# Mutating a nanobody against a DUF424 domain-containing protein from Halobacteria

Target sequence: MTDDEGTDAPADAKLLLTERETEEGLLVSVCDADVLGETFEDGELSLSVTEEFYGGDSASTEAVAASLARCDTANLVGEMAVEIAIDEGFVDEANVLDIDGTRHAQLLWM

Starting nanobody, numbered sequentially along the chain: QVQLVESGGGLVQAGGSLRLSCAASGFTLIFAFVYWYRQAPGKEREWVAAITGSTGVTRYADSVKGRFTISRDNAKNTVYLQMNSLKPEDTAVYYCNVLNPETGPEPEEYWGQGTQVTVSA

Structure prediction before any mutation:
């Protein structure tokens, strides 16, 4: 049996995914791996992509899309993470926030 | 110190309007999910409306669609619930609830103290 996480990653290895249960349901966090640990600032806005919150498992584009389809809430940071949500129709591009050269979106299904 | 403070409740006649506020201090709402809930005496707490802090996506319970509007003002770190065409059935204590996901390894959830809305026939 191959390790699906390690060997499936080269084309879309750059996505990190975490799922958490909350009082409001399933919370999904997704970021591009290359923004992990970065802070993006625009005026008084400061978005920190912390390992504690965003440091999930490497995930394929398909796994990210599946989690976003099931979630109640999600926070997304990075070009690839946000583009998946746009391509799946989960996020309207007009609602995407550009912060200091990265993109951020939120999902709220309920 | 983290606080959520609801305000704007009161007594109003049916058909009237009120605007509730939920002001946050000690953290920012911009990356959070903000919810309004209400609880009438002897009833279970029920969800009313929700908004995403950064993107402004809104959701509403069927019982309030078309009458209530949730909005935010990120410069004031405040979320509002505009309640129009109020009915006696809207009488309840209204609570602001915040899911603040980016506070550490686990998200934090905060509740305000509530503000009373009373709609007389």
């Amino acid at each position: 049996m191959t390790d699906d996480e390690g060997t499936d990653a080269p084309a879309d290895a750059k996505l990190l995914l975490t799922e958490r249960e909350t009082e409001e349901g399933l919370l999904v966090s997704v970021c591009d791996a290359d923004v992990l640990g970065e802070t993006f600032e625009d005026g008084e806005l400061s978005l920190s992509v912390t390992e504690e919150f965003y440091g999930g498992d490497s995930a394929s584009t398909e796994a990210v899309a599946a989690s976003l389809a099931r979630c109640d809430t999600a926070n997304l940071v990075g070009e690839m993470a946000v583009e998946i949500a746009i391509d799946e129709g989960f996020v309207d591009e007009a609602n995407v926030l550009d912060i200091d050269g990265t993109r951020h979106a939120q999902l709220l299904w309920m | 110190q983290v606080q959520l403070v609801e305000s704007g409740g009161g007594l109003v006649q049916a058909g009237g309007s009120l605007r509730l506020s939920c002001a946050a201090s000690g953290f920012t709402l911009i990356f959070a999910f903000v919810y309004w809930y209400r609880q009438a005496p002897g009833k279970e707490r029920e969800w009313v409306a929700a908004i995403t802090g950064s993107t402004g996506v809104t959701r509403y319970a069927d019982s309030v669609k078309g009458r209530f509007t949730i909005s935010r003002d990120n410069a004031k770190n405040t979320v509002y619930l505009q309640m129009n065409s109020l009915k006696p059935e809207d009488t309840a204590v209204y609570y602001c609830n915040v899911l603040n996901p980016e506070t550490g390894p686990e998200p934090e959830e905060y509740w305000g103290q509530g503000t009373q809305v009373t709609v007389s026939a």

None of these binders has been made or assayed, and all structures and binding effects are computed predictions.

## 1. Y35A, R59Y, E102F and P107M

The binder's Y35 lies against target E24 and L108, while R59 bonds to the target's L108 backbone. In CDR3, E102 hydrogen-bonds to target Y54 and N75, and P107 covers target R20 and L27. Predicted affinity is far lower than for the starting design, which remains the reference. No reliable pose emerges to explain why.

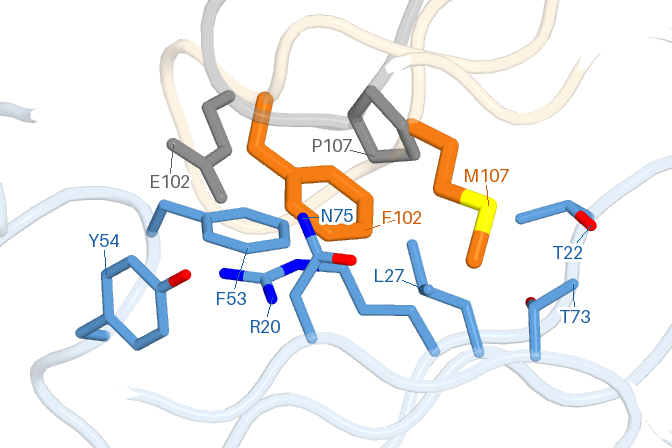
E102F and P107M are overlaid on the reference pose near target R20, L27 and Y54, with old side chains gray, new ones orange and target residues blue. Dashes in these pictures mark polar contacts in a single prediction; the text follows the consensus of the predictions, so the two can differ.

## 2. F31Y and E109H

F31 in CDR1 nestles among target L45, S46, L47, I99 and H104. E109 in CDR3 bonds to the target's E23 backbone, close to the like charges of E23 and E24. The variant scores below the reference. Y31 bonds to the target backbone at S46 and L47 but leaves L45, I99 and H104, while H109 bonds to target E24. The new polar contacts may not repay the lost packing.

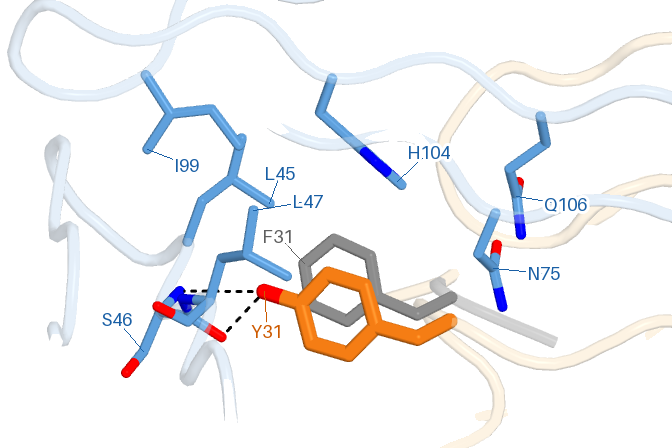
F31Y is shown with target S46, L47 and H104.

## 3. A32L, F33L, Y35D and T55R

In CDR1, A32 grazes target Q106, F33 covers target T73 to N75 and Q106, and Y35 meets target E24 and L108. T55 in CDR2 rests on target N95, A105 and Q106. A large predicted loss follows, with no dependable pose. Placing aspartate beside the target's acidic E24 is one plausible cause.

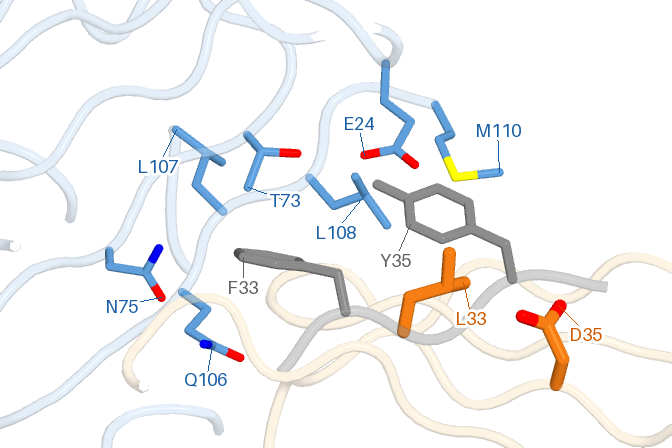
F33L and Y35D appear with target E24, T73 and L108.

## 4. F33L and E106N

F33 spans target T73 to N75 and Q106, whereas E106 in CDR3 only brushes target R20. Predicted affinity is lower. L33 reaches only target T73, and N106 finds no lasting partner. Leucine probably covers this strand surface less well than a flat ring, though losing an acid near R20 could also matter.

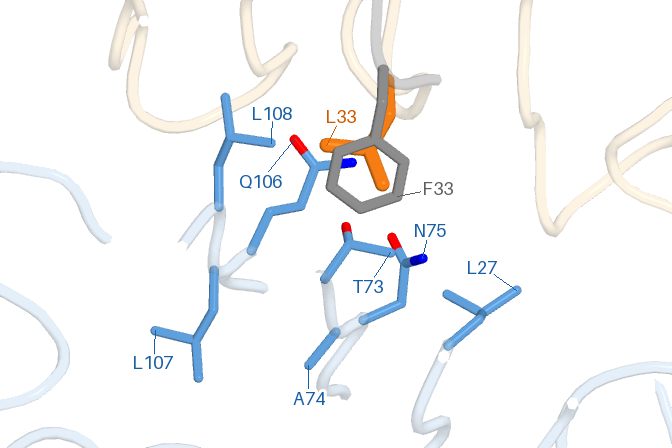
F33L is drawn beside target T73, N75 and Q106.

## 5. G53P and P101V

The backbone of G53 in CDR2 bonds to target Q106, and P101 in CDR3 sits on target L27 and F53. This pair scores far below the reference. V101 keeps both partners, but the binder's P53 merely leans on Q106, and the bonds from F31 to target Q106 and Y37 to target E24 disappear. Proline's rigid backbone may distort CDR2.

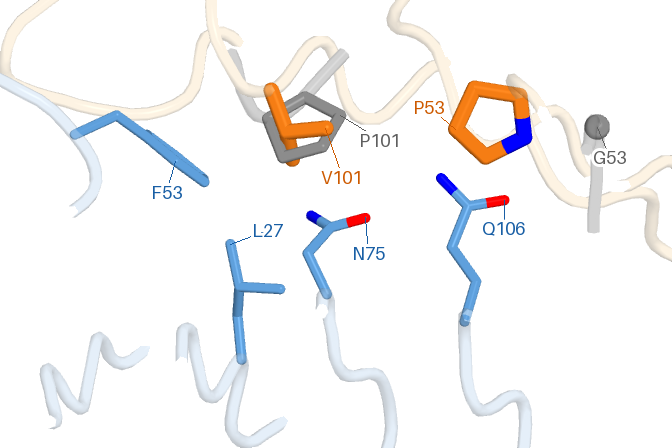
P101V and G53P are shown with target L27, F53 and Q106.

## 6. Y35D, T52R, G53T and T55I

Y35 contacts target E24 and L108. In CDR2, T52, G53 and T55 all meet target Q106, with T52 also touching L108. The predicted loss is large, and the placement is uncertain. Larger residues may crowd this closely fitted loop, and D35 again brings an acid toward E24.

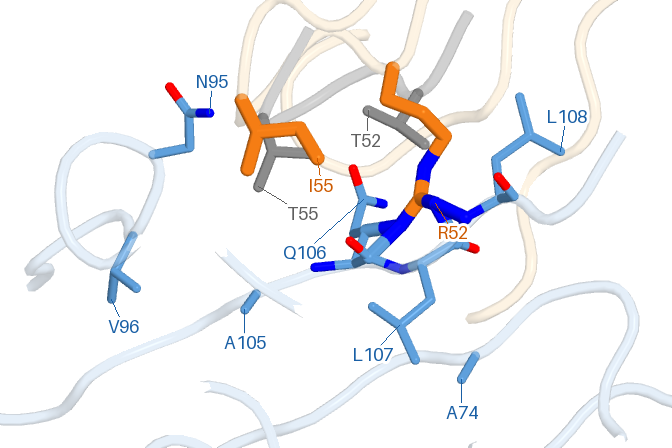
T52R and T55I appear near target N95, Q106 and L108.

## 7. F33R, Y35W, I51V and E102P

F33 and Y35 cover target T73 to N75, E24 and L108; I51 skims target L108; and E102 bonds to target Y54 and N75. Predicted affinity is much lower. The binder adopts another pose, with R33 on target L108, P102 at target L27 and N75, and W35 without a stable partner. The original CDR1 rings may help set the orientation.

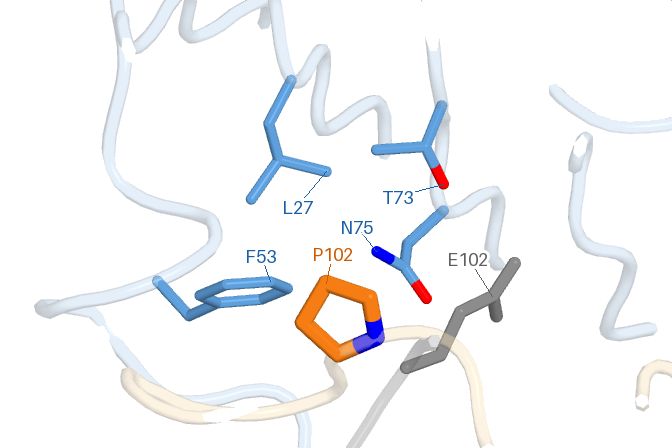
E102P is shown near target L27 and N75, with the old binder superposed on the new pose.

## 8. N100R and E109V

Within CDR3, N100 has no persistent partner, and E109 bonds to the target's E23 backbone beside the acidic E23 and E24 side chains. The result is a predicted gain, and the variant becomes the reference. V109 still rests on E23, while the binder's L99 and P107 pick up target T73 and T22, respectively. Relief of charge repulsion is the likely reason. R100 makes no lasting contact, but its positive charge could suit this acidic target.

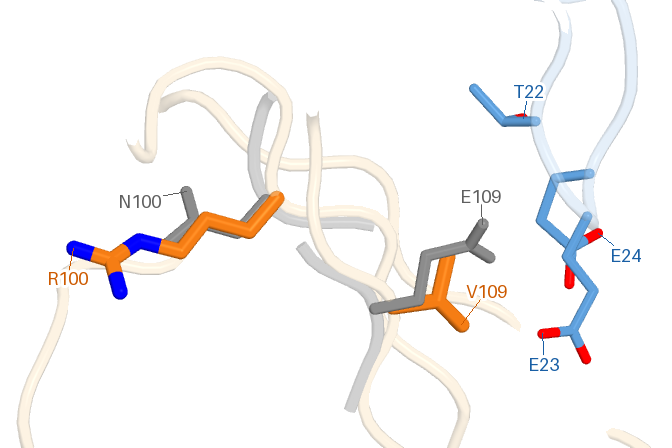
E109V and N100R are drawn with target T22, E23 and E24.

## 9. Y35L, T52N, S54T and P105Y

Y35 now touches target E24, L108 and M110, and T52 meets target Q106 and L108. S54 bonds to target H104 and Q106, while P105 grazes target R20 and E52. The variant scores well below the reference. Without a trustworthy pose, the cause stays open.

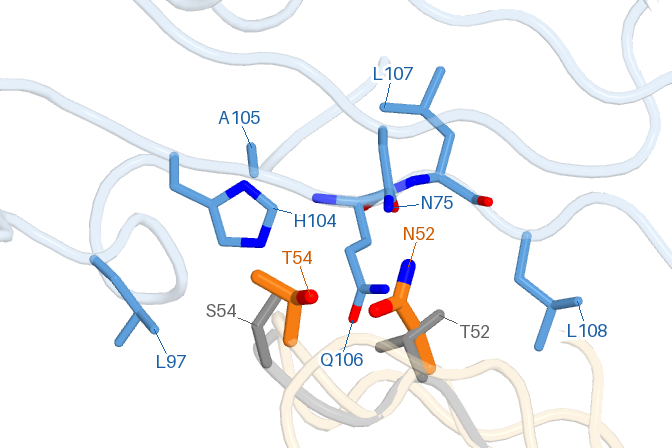
S54T and T52N are overlaid on the reference pose near target H104, Q106 and L108.

## 10. I30V, R59P, P101R and P107R

I30 touches target L45, and R59 bonds to the target's L108 backbone. P101 and P107 share target L27. Predicted affinity is far lower, and no clear pose forms. Proline cannot reproduce R59's side-chain bond, and arginines may fit poorly around the nonpolar L27.

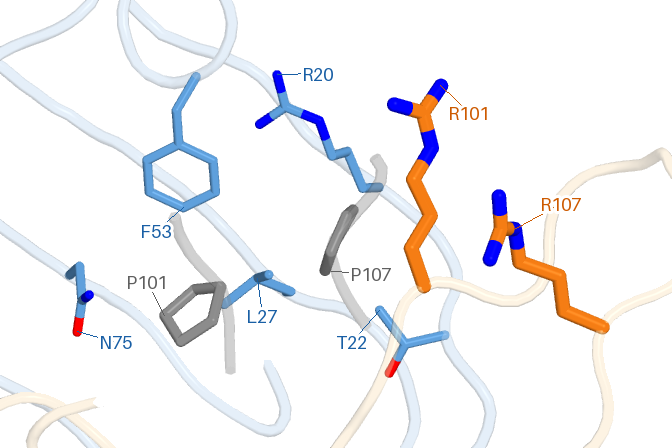
P101R and P107R are placed on the reference pose beside target R20, L27 and F53.

## 11. F31Q, A32T, F33Y and P107Y

F31 lies against target S46, L47 and H104, A32 skims target Q106, and F33 covers target T73 to N75. P107 meets target R20, T22 and L27. Together the mutations bring a large predicted loss and an unresolved pose. Making CDR1 more polar may weaken its packing.

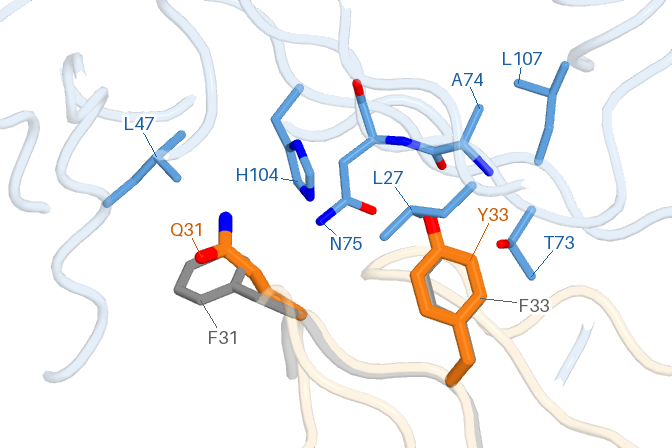
F33Y and F31Q are superposed on the reference pose near target L47, T73 and H104.

## 12. I30T and P101I

I30 in CDR1 rests on target L45, and P101 in CDR3 on target L27 and F53. Predicted affinity is higher, so both mutations join the reference. T30 hardly reaches L45, while I101 contacts target F53 and N75. The binder's P105 gains target E52 and E106 forms a salt bridge with target R20, although F31 and F33 lose N75. Isoleucine may seat CDR3 better, but its effect is not isolated.

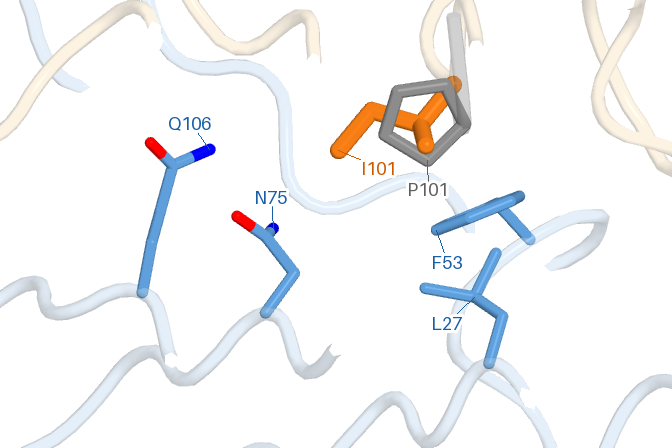
P101I is shown among target L27, F53 and N75.

## 13. T52Y, E102D, P105V and V109A

T52 fits against target Q106 and L108, and E102 now lacks a regular partner. P105 meets target R20 and E52, and V109 touches target E23. The variant scores far below the reference and has no convincing pose. Tyrosine may be too bulky at position 52.

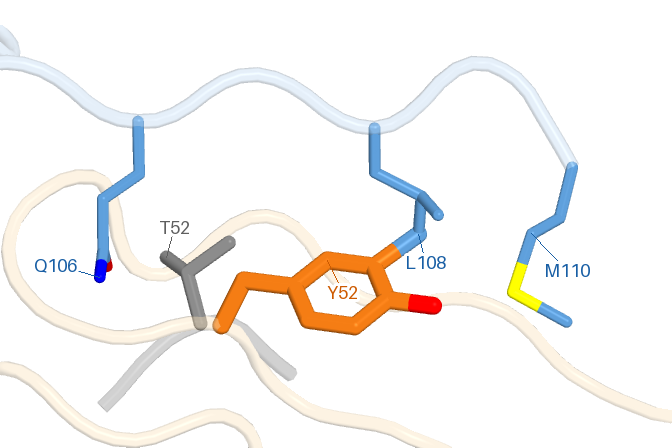
T52Y appears beside target Q106, L108 and M110.

## 14. F33M, Y35N, S54R and P107V

F33 contacts target T73 and Q106, and Y35 target E24, L108 and M110. S54 bonds to target H104 and Q106, and P107 lies on target R20 and L27. The predicted loss is large. M33 and V107 still find partners, but N35 only brushes target M110. R54 reaches target S46, L47 and H104 as the binder's F31 loses L47, H104 and its Q106 bond, suggesting that arginine competes for F31's site.

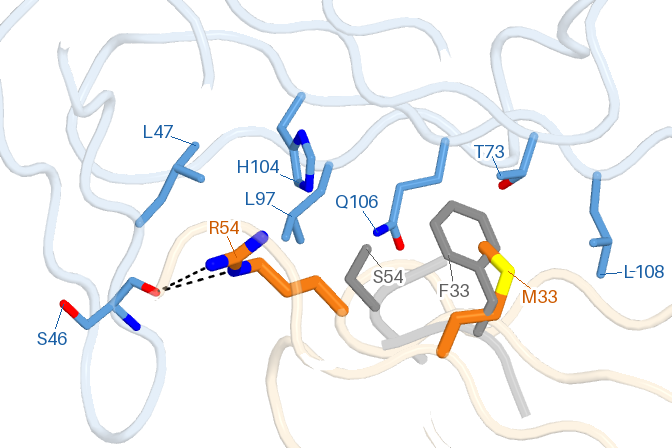
S54R and F33M are drawn with target L47, T73 and H104.

## 15. V34T, S54I, N97T and T103V

S54 in CDR2 hydrogen-bonds to target H104 and Q106. The binder's N97 grazes target E24, while V34 and T103 have no stable target contacts. This variant scores above the reference and replaces it. I54 trades the serine's bonds for contact with target L45 and L97, and T55 now bonds to target N95 and Q106, though G53 loses its Q106 bond. Covering the leucines plausibly drives the gain, since the other mutated residues add no contacts, but they may act indirectly.

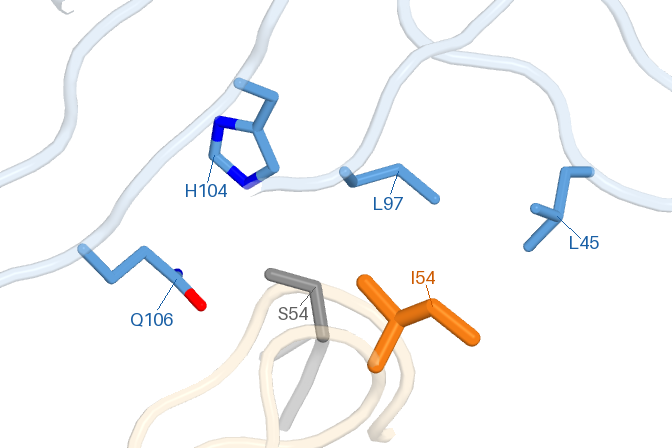
S54I is shown with target L45, L97 and H104.

## 16. T34V and V109E

Both mutations restore starting residues: T34 has no consistent target contact, and V109 rests on target E23. Predicted affinity is lower. E109 recovers its bond to the E23 backbone but again sits near the charges of target E23 and E24, and I54 loses target L97. This supports repulsion as the explanation for trial 8, although T34V may contribute.

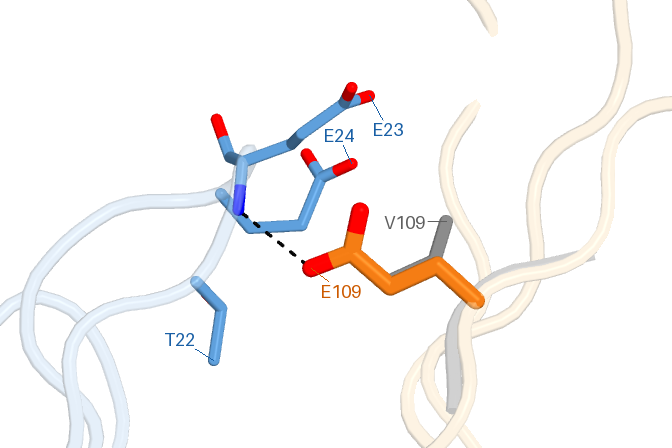
V109E appears opposite target T22, E23 and E24.

## 17. T55N and L99Q

T55 in CDR2 bonds to target N95 and Q106, and L99 in CDR3 lies over target T22 and E24. The outcome is a large predicted loss. N55 bonds to N95 but leaves Q106, and Q99 bonds to T22 but leaves E24. The binder's Y37 also loses target E24, and V109 loses E23. Leucine may be needed to keep this target loop seated.

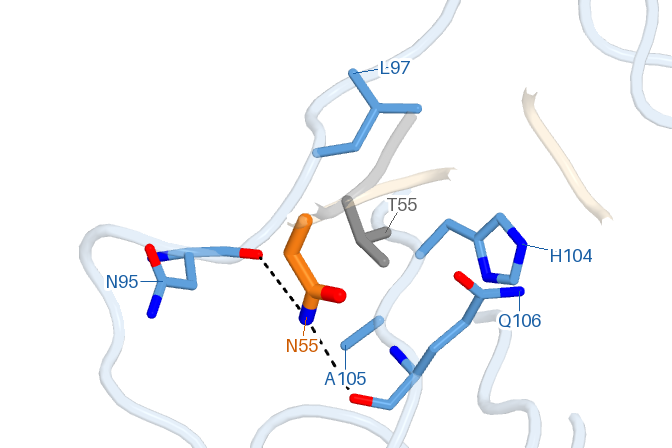
T55N is drawn near target N95, A105 and Q106.

## What the predictions favor

The best design is that of trial 15, carrying I30T, V34T, S54I, N97T, N100R, P101I, T103V and E109V. Its predicted affinity is far higher than that of the starting nanobody, and its interface is modelled with confidence.

Final sequence: QVQLVESGGGLVQAGGSLRLSCAASGFTLTFAFTYWYRQAPGKEREWVAAITGITGVTRYADSVKGRFTISRDNAKNTVYLQMNSLKPEDTAVYYCTVLRIEVGPEPEVYWGQGTQVTVSA

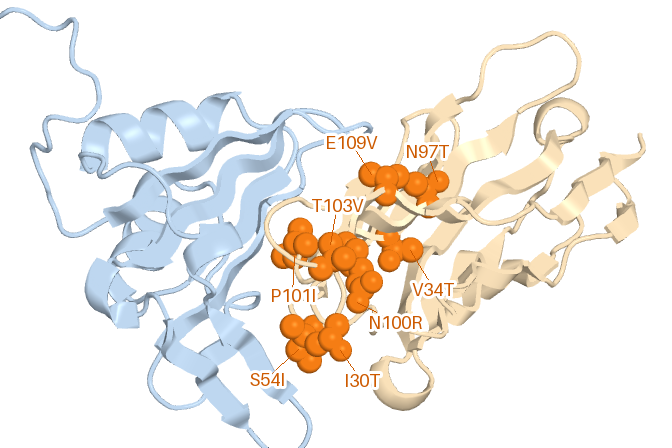
The final complex shows the target in pale blue, the binder in pale orange and the mutated side chains as orange spheres.

Because the mutations come in groups, the preference at any single position is an inference. In CDR1, the predictions favor keeping the rings: F31 against target L47 and H104, F33 against T73 and Q106, and Y35 against E24 and M110. The framework supports them, with Y37 bonding to target E24 and W47 and R59 holding the L108 to M110 stretch.

In CDR2, they favor compact residues at 52, 53 and 55 around target Q106, and a branched nonpolar side chain at 54 for target L45 and L97. In CDR3, they favor nonpolar residues at 99, 101, 107 and 109 over target T22 to E24, L27 and F53, with E106 paired to target R20.

The modelled results argue against acids facing target E23 and E24, replacing the CDR1 rings, bulk at 52, proline at 53, arginine at 54, and giving up nonpolar packing at 31 or 99 for a hydrogen bond.